# Mutating a minibinder against a hemerythrin domain protein

The target is a hemerythrin domain-containing protein from Alphaproteobacteria.

Target sequence: MLGIAEGILQDLHNDHSEVDSLMDRITGSGDGTEREALFEEMKTKLLAHAHAEQEVLYRPLEASRSEASRSFAHEGTNEHQILEKQLQKLSTEGDKTSEQWAAELKVLRELVEHHVKEEESTGFGCARHDFGKDELEAMAQRFQTRKAQLMTRVAA

Starting minibinder: QDLMEAYAELVERIEGYSDEEQVRELARFVLENLDRIDDDAGEVIAANAGMDYEELKKLGEELAQ

Modelled complex:
Amino acid sequence: MLGIAEGILQDLHNDHSEVDSLMDRITGSGDGTEREALFEEMKTKLLAHAHAEQEVLYRPLEASRSEASRSFAHEGTNEHQILEKQLQKLSTEGDKTSEQWAAELKVLRELVEHHVKEEESTGFGCARHDFGKDELEAMAQRFQTRKAQLMTRVAA
Amino acid sequence: QDLMEAYAELVERIEGYSDEEQVRELARFVLENLDRIDDDAGEVIAANAGMDYEELKKLGEELAQ
Repeated sequence: MLGIAEGILQDLHNDHSEVDSLMDRITGSGDGTEREALFEEMKTKLLAHAHAEQEVLYRPLEASRSEASRSFAHEGTNEHQILEKQLQKLSTEGDKTSEQWAAELKVLRELVEHHVKEEESTGFGCARHDFGKDELEAMAQRFQTRKAQLMTRVAA
Repeated sequence: QDLMEAYAELVERIEGYSDEEQVRELARFVLENLDRIDDDAGEVIAANAGMDYEELKKLGEELAQ
């Protein structure tokens, strides 16, 4: 369809689906130990995803000749910073079963959903416009390699 | 409603459509919003349809007949 099978764009879409599933599982868990484990998994994956896409996709888009691409990338870079601050807040809270924590998670989810919605529409268009098919495949390799490195670092 | 917000809502809505239906919906969106889409935004939208912007505009005109 809208080129979801094109290199890094497929990887981004798959990661977004995985994070969404983890957020559902966190919300549906009543066990504090299980919720903590699910949250740490989601945190690790979301941080690695955000940092890798910033480096591999957003940085090149910030240098694009296209104003639409540059504007999208600058906005997304700011959104990454906001997402990371909210994620840090959630991470440092001791009681992940409280109503306050649940409300904070809902805010994170809304931030992630907004970011994903813009990325998978405008962002994918910018990427397809700026990069050829071979470039998107090469970016996928860099994205997966970088994400794996970051997941090892964050989990440590 | 902001143009790019409306575009994002469209893309989300048509995600499950066939490729052909998605392209037709993108073409209709371009035609309906032609006065608000500069060439740069038009090329970004067209890239998602697998077409250049002039082709997508032409398709929109044909679908409106």

Nothing here was measured in a lab: the structures and the effect of each mutation are computed predictions.

Step 1. Q: What does N48D, in the binder's third helix, do to the starting design? A: It is predicted to be harmless, but no improvement. N48 rests against target L2 and hydrogen-bonds to R128 and the backbone of S121 and G125. Aspartate forms a salt bridge with R128 but gives up the S121 bond, and binder D40 loses its bonds to target S66 and A68. The gains and losses may simply cancel. The starting design remains the parent, the best design so far and the base for the next mutation.

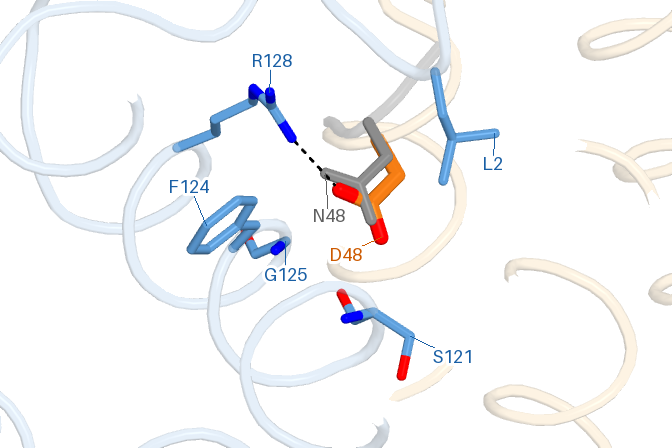
N48D with target L2, S121, G125 and R128, showing the old side chain in gray, the new one in orange and the target's residues in blue. Throughout, dashed lines are the polar contacts of just the one model drawn; a bond that most other predictions lack is treated as absent in the text.

Step 2. Q: How does A41I, earlier in the same helix, fare? A: This mutation is expected to help, and it joins the parent. Alanine has no consistent contact with the target, while isoleucine just grazes target A68. So light a touch hardly explains the gain, though the larger nonpolar side chain might also steady the binder's own fold.

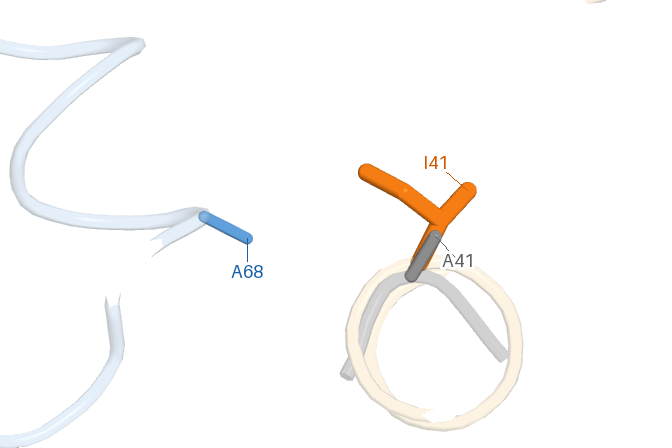
A41I beside target A68.

Step 3. Q: What about E12S in the first helix? A: The swap is predicted to be harmless, with no gain, and the parent keeps E12. The glutamate forms a salt bridge with target K117, which the short, neutral serine only brushes. That bridge appears dispensable, perhaps because water competes well for charges on a protein's surface.

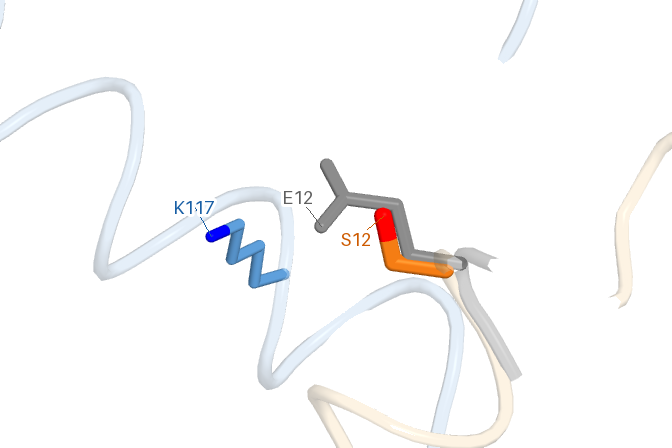
E12S beside target K117.

Step 4. Q: What happens when V44E and A47Y enter the third helix together? A: The pair is predicted to be very harmful and is dropped. In the parent, V44 lies against target G125 and C126, and A47 against R128 and H129. The variant cannot be placed on the target with confidence. A charge in valine's nonpolar spot could be responsible, as could a bulky ring in alanine's place, and this step cannot separate them.

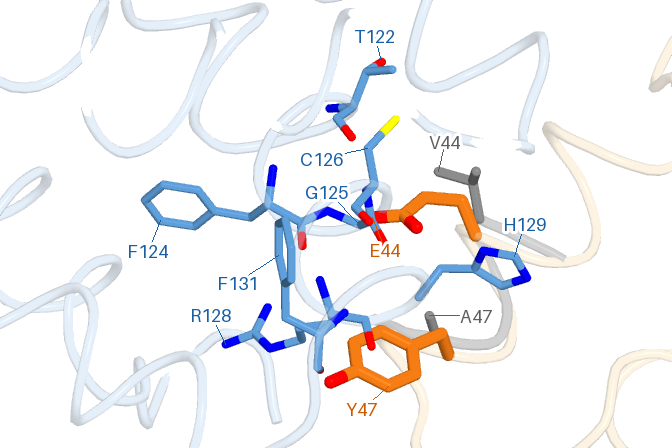
V44E and A47Y laid onto the parent's pose, with target G125, C126, R128 and H129.

Step 5. Q: How does the design respond to A8K in the first helix plus E43D in the third? A: Together they are expected to hurt badly, so neither is kept. Binder A8 sits against target K117. Lysine keeps that contact and adds a salt bridge to E118, while D43 meets target H129 more fully than E43 does. These seemingly favorable contacts don't explain the loss, and either mutation could be its source.

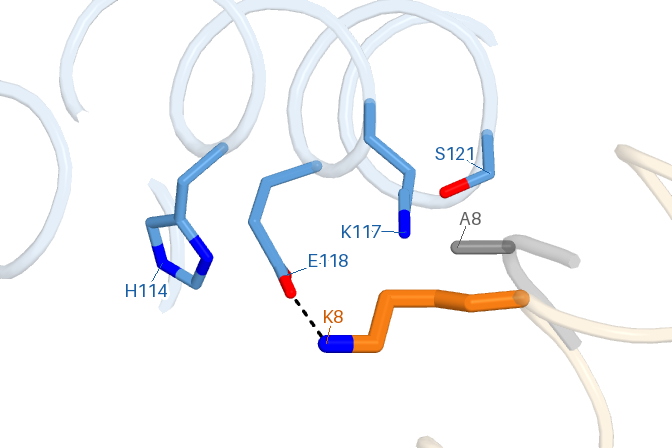
A8K with target H114, K117, E118 and S121.

Step 6. Q: What is the effect of Q22H in the second helix? A: It is predicted to be harmful, and Q22 stays. Glutamine lies against target L2 and hydrogen-bonds to its backbone. Histidine does neither and leans on M1 instead, while binder D19 picks up contact with L2. A rigid ring probably fits this end of the target chain less well than a slim, flexible amide.

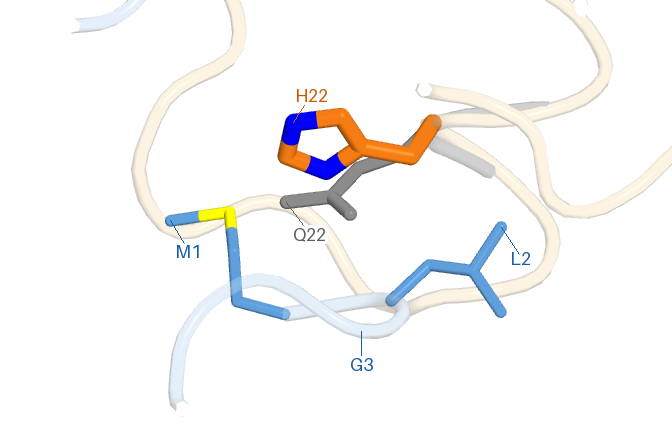
Q22H with target M1, L2 and G3.

Step 7. Q: Where do E9P and E12D, both in the first helix, leave the design? A: The combination is expected to hurt and is set aside. E9 skims target K117, and proline loses even that contact. The shorter D12 no longer makes E12's salt bridge to the same lysine. Since serine lost that bridge harmlessly in step 3, the helix-disrupting proline is the likelier cause, although it is not tested alone.

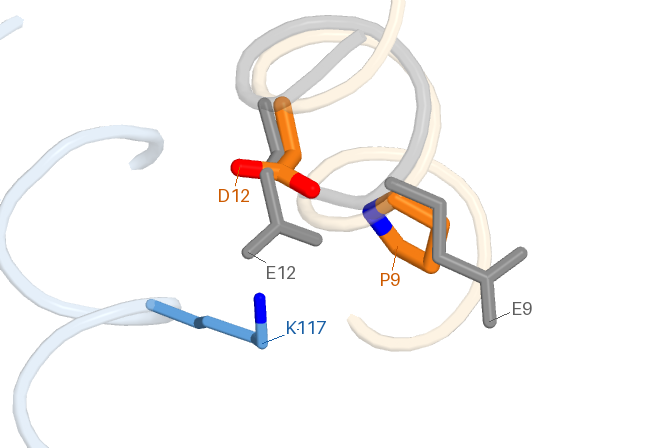
E9P and E12D near target K117.

Step 8. Q: What comes of pairing D40F with E43D in the third helix? A: The prediction is that they are very harmful, and the parent is unchanged. D40 nestles against target A68, despite the like charge of E67 nearby, and E43 lightly touches H129. The variant has no reliable modelled position on the target. Phenylalanine may be too bulky here, but E43D also appears in step 5's large loss, so it is just as much a suspect.

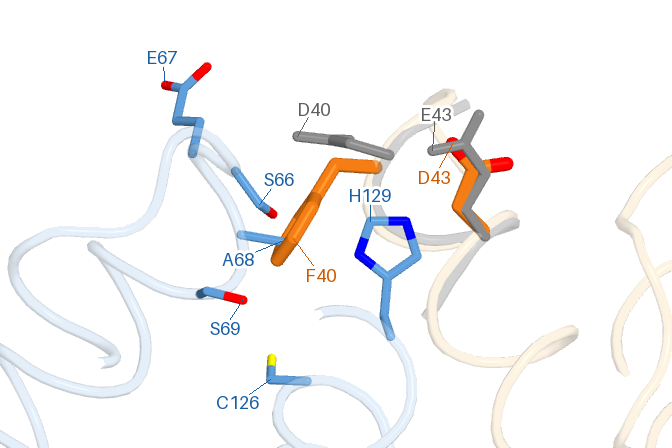
D40F and E43D laid onto the parent's pose, with target S66, E67, A68 and H129.

Step 9. Q: What does A49E, in the third helix, do by itself? A: It is expected to hurt severely and is discarded. Binder A49 makes only glancing contact with target M1, yet with glutamate there, the prediction settles on no convincing complex. The target's M1 and L2 have nonpolar side chains, so a charge beside them may shed water without finding a partner.

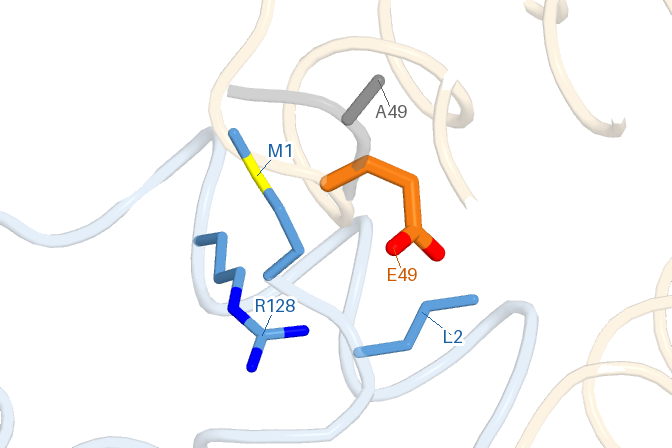
A49E laid onto the parent's pose, with target M1, L2 and R128.

Step 10. Q: And A49R, with the opposite charge? A: Arginine too is predicted to be very harmful, so A49 remains for now. Again the light touch on target M1 gives way to a complex too uncertain to read contacts from. The sign of the charge seems not to be the issue: the site may dislike any charge, or any side chain this long.

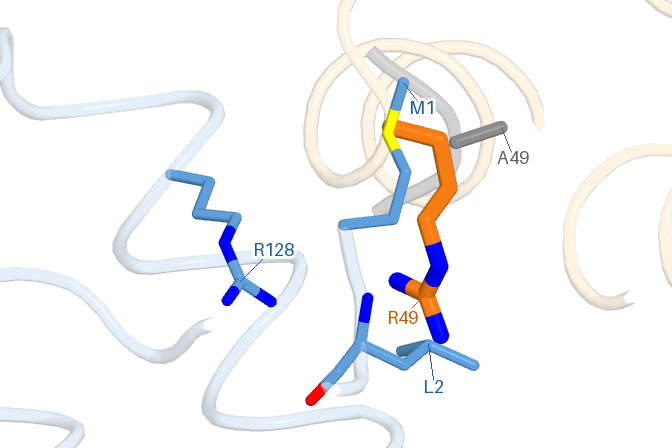
A49R laid onto the parent's pose, with target M1, L2 and R128.

Step 11. Q: How do A8V in the first helix and A47W in the third work out? A: They are expected to hurt a great deal and are not carried forward. The parent's A8 sits against target K117, and its A47 against R128 and H129, but the variant's placement is uncertain. Both mutations add bulk where an alanine already reaches the target, so crowding at either site is plausible.

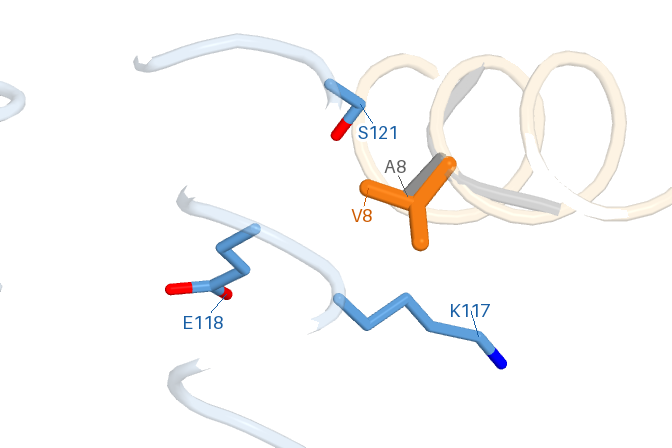
A8V laid onto the parent's pose, with target K117, E118 and S121.

Step 12. Q: What follows from E9D and E15R in the first helix? A: The pair is predicted to be helpful, and both enter the parent alongside A41I. Binder E15 holds a negative charge close to target E120, and arginine turns that likely repulsion into a salt bridge. Meanwhile D9 forms a salt bridge with target K117, which E9 only skims. Both changes suit the target's charges, so neither can take sole credit.

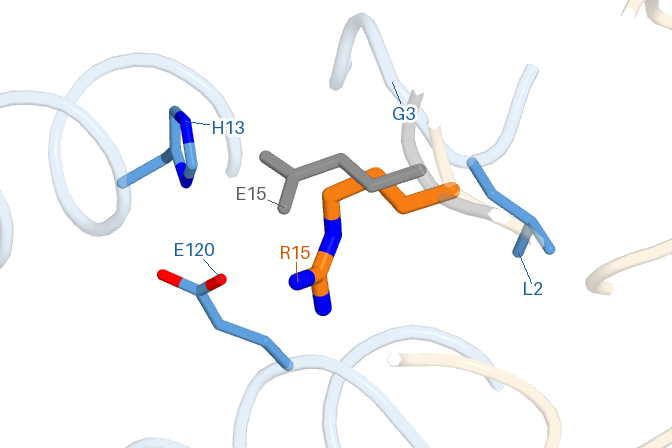
E15R with target L2, G3, H13 and E120.

Step 13. Q: What do A8Q in the first helix and E43W in the third do to this parent? A: They are predicted to be very harmful, and both are dropped. Here binder E43 hydrogen-bonds to target H129, and A8 still rests against K117. No trustworthy docking emerges for the variant. Every larger residue tried at position 8 accompanies a large loss, which suggests a tight space, but each comes with a second mutation that could be to blame.

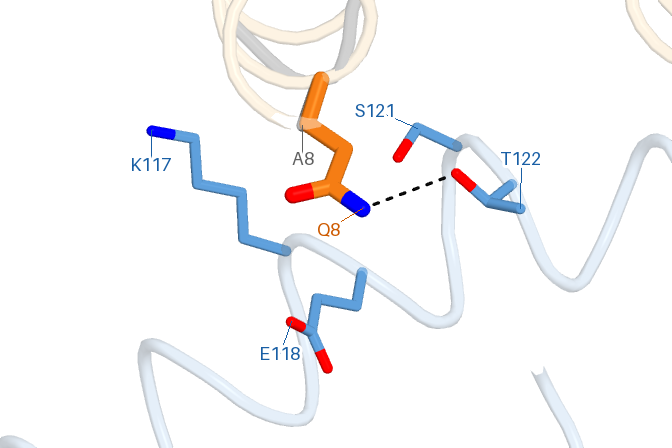
A8Q with target K117, E118, S121 and T122.

Step 14. Q: What does K58A do in the fourth helix? A: It is predicted to be harmless, leaving the design about level with the parent, which keeps K58. Neither lysine nor alanine makes lasting contact with the target, so the interface presumably has little to gain or lose.

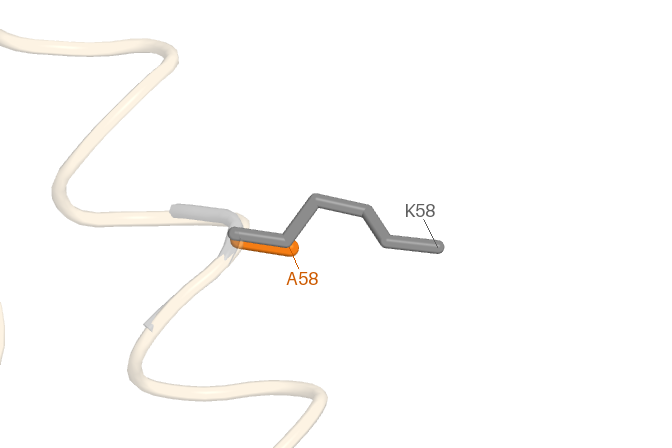
K58A, with no target residue close enough to draw.

Step 15. Q: How about D2S, in the loop at the binder's N-terminus? A: This one is expected neither to help nor to hurt, and it is not adopted. Both aspartate and serine stay clear of the target, which probably explains why removing the charge matters so little.

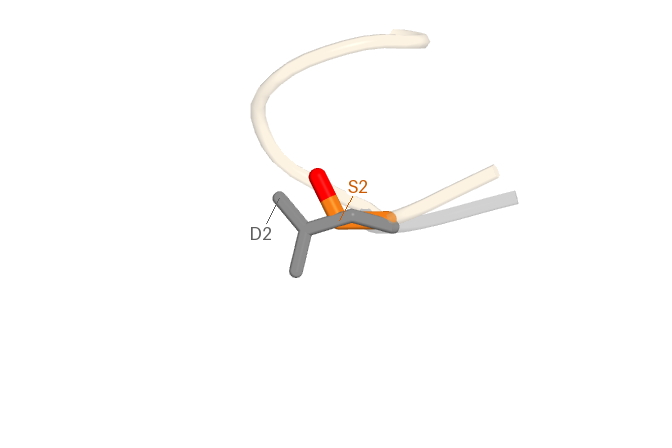
D2S, with no target residue near enough to show.

Step 16. Q: What happens with A49I in the third helix? A: Isoleucine is predicted to be helpful and becomes part of the parent. Where alanine only grazes target M1, I49 settles against L2, and its binder neighbor N48 gains close contact with target F124 and G125. Set beside steps 9 and 10, this suggests that the site has room for more than alanine, provided the side chain is compact and nonpolar like the leucine it meets.

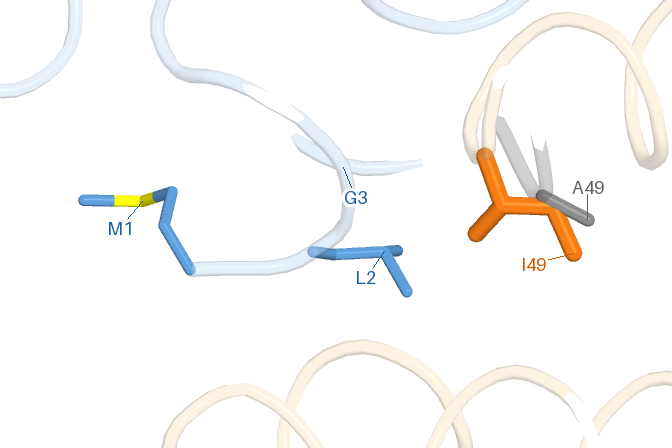
A49I with target M1, L2 and G3.

Step 17. Q: How does Q22Y fare in the second helix? A: It is expected to hurt substantially, so glutamine stays. Q22 lies against target L2, and tyrosine touches both L2 and G3. Around it, binder D19 gains a hold on L2, but V11 loses that leucine and N48 loses its hydrogen bond to the backbone of target S121. The ring may be nudging the target's N-terminus out of its seat, which would also fit the result with histidine.

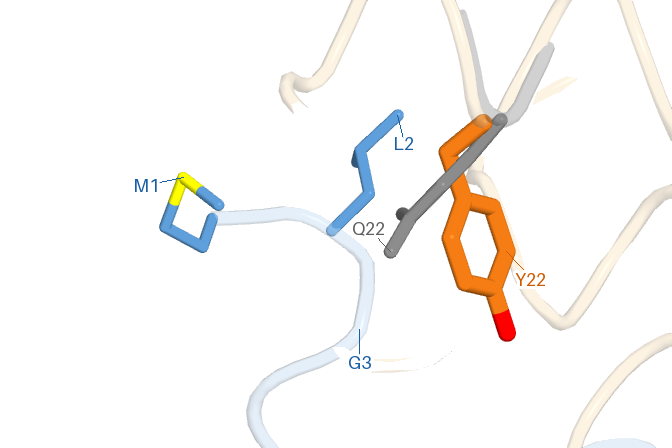
Q22Y with target M1, L2 and G3.

Step 18. Q: What is the result of R15F in the first helix? A: The mutation is predicted to be harmful, and the parent keeps R15. Arginine forms a salt bridge with target E120 and a hydrogen bond to its backbone. Phenylalanine can make neither and lies against target H13 instead, apparently a poor trade. This supports a real contribution from R15, though it does not reveal how much D9 adds in step 12.

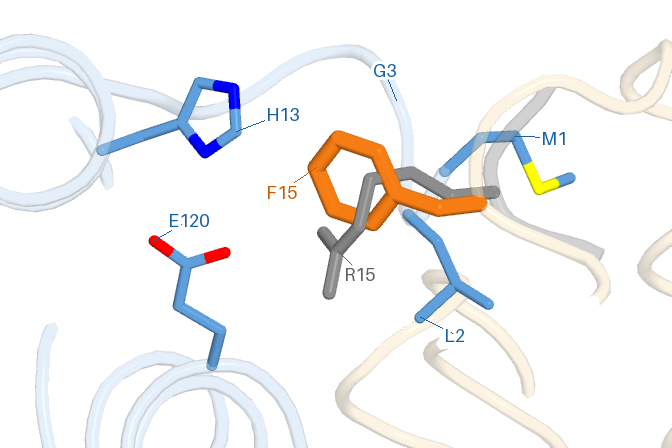
R15F with target H13 and E120.

The best design overall is the one from step 16. It carries E9D, E15R, A41I and A49I, has a confidently modelled interface and is predicted to be far better than the start.

Final minibinder: QDLMEAYADLVERIRGYSDEEQVRELARFVLENLDRIDDDIGEVIAANIGMDYEELKKLGEELAQ

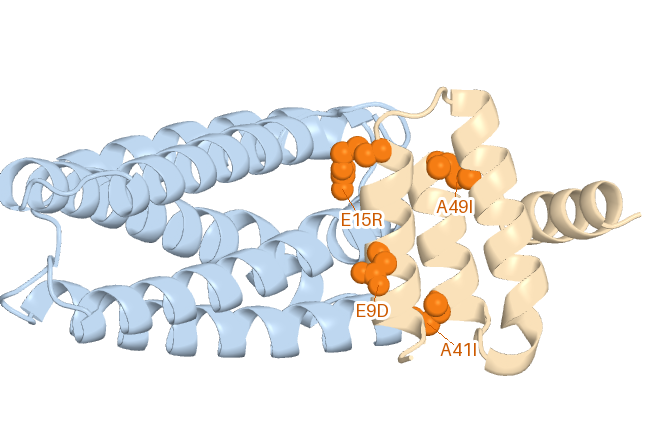
The final complex, with the target in pale blue, the binder in pale orange and the side chains that differ from the start as orange spheres.

So what does this target want from a binder? The predictions favor a largely nonpolar cradle for target L2, built from binder V11, I14, Q22, L26, N48 and I49. Position 49 does best with isoleucine and poorly with glutamate or arginine. Position 22 favors glutamine over the rings of histidine and tyrosine.

Along the target's helical stretch from K117 to H129, the modelled fit is close. Binder M4 meets T122, Y7 meets S121, A8 meets K117, V44 covers G125 and C126, and A47 lies against R128 and H129. N48 supplies hydrogen bonds to R128 and the backbone of S121, with aspartate an even trade. Beside target A68, the predictions favor isoleucine at 41, for reasons the contacts leave unclear. Keeping A8, D40, E43, V44 and A47 is the cautious choice, although the evidence against replacing them comes only from paired mutations.

Among the charges, the predictions favor arginine at 15 facing target E120. Acidic residues at 9 and 12 complement target K117, though the bridge from 12 appears optional, and positions 2 and 58 tolerate the substitutions tried. What they suggest avoiding is charge at 49, rings at 15 and 22, and probably proline in the first helix or extra bulk where A8 and A47 already meet the target.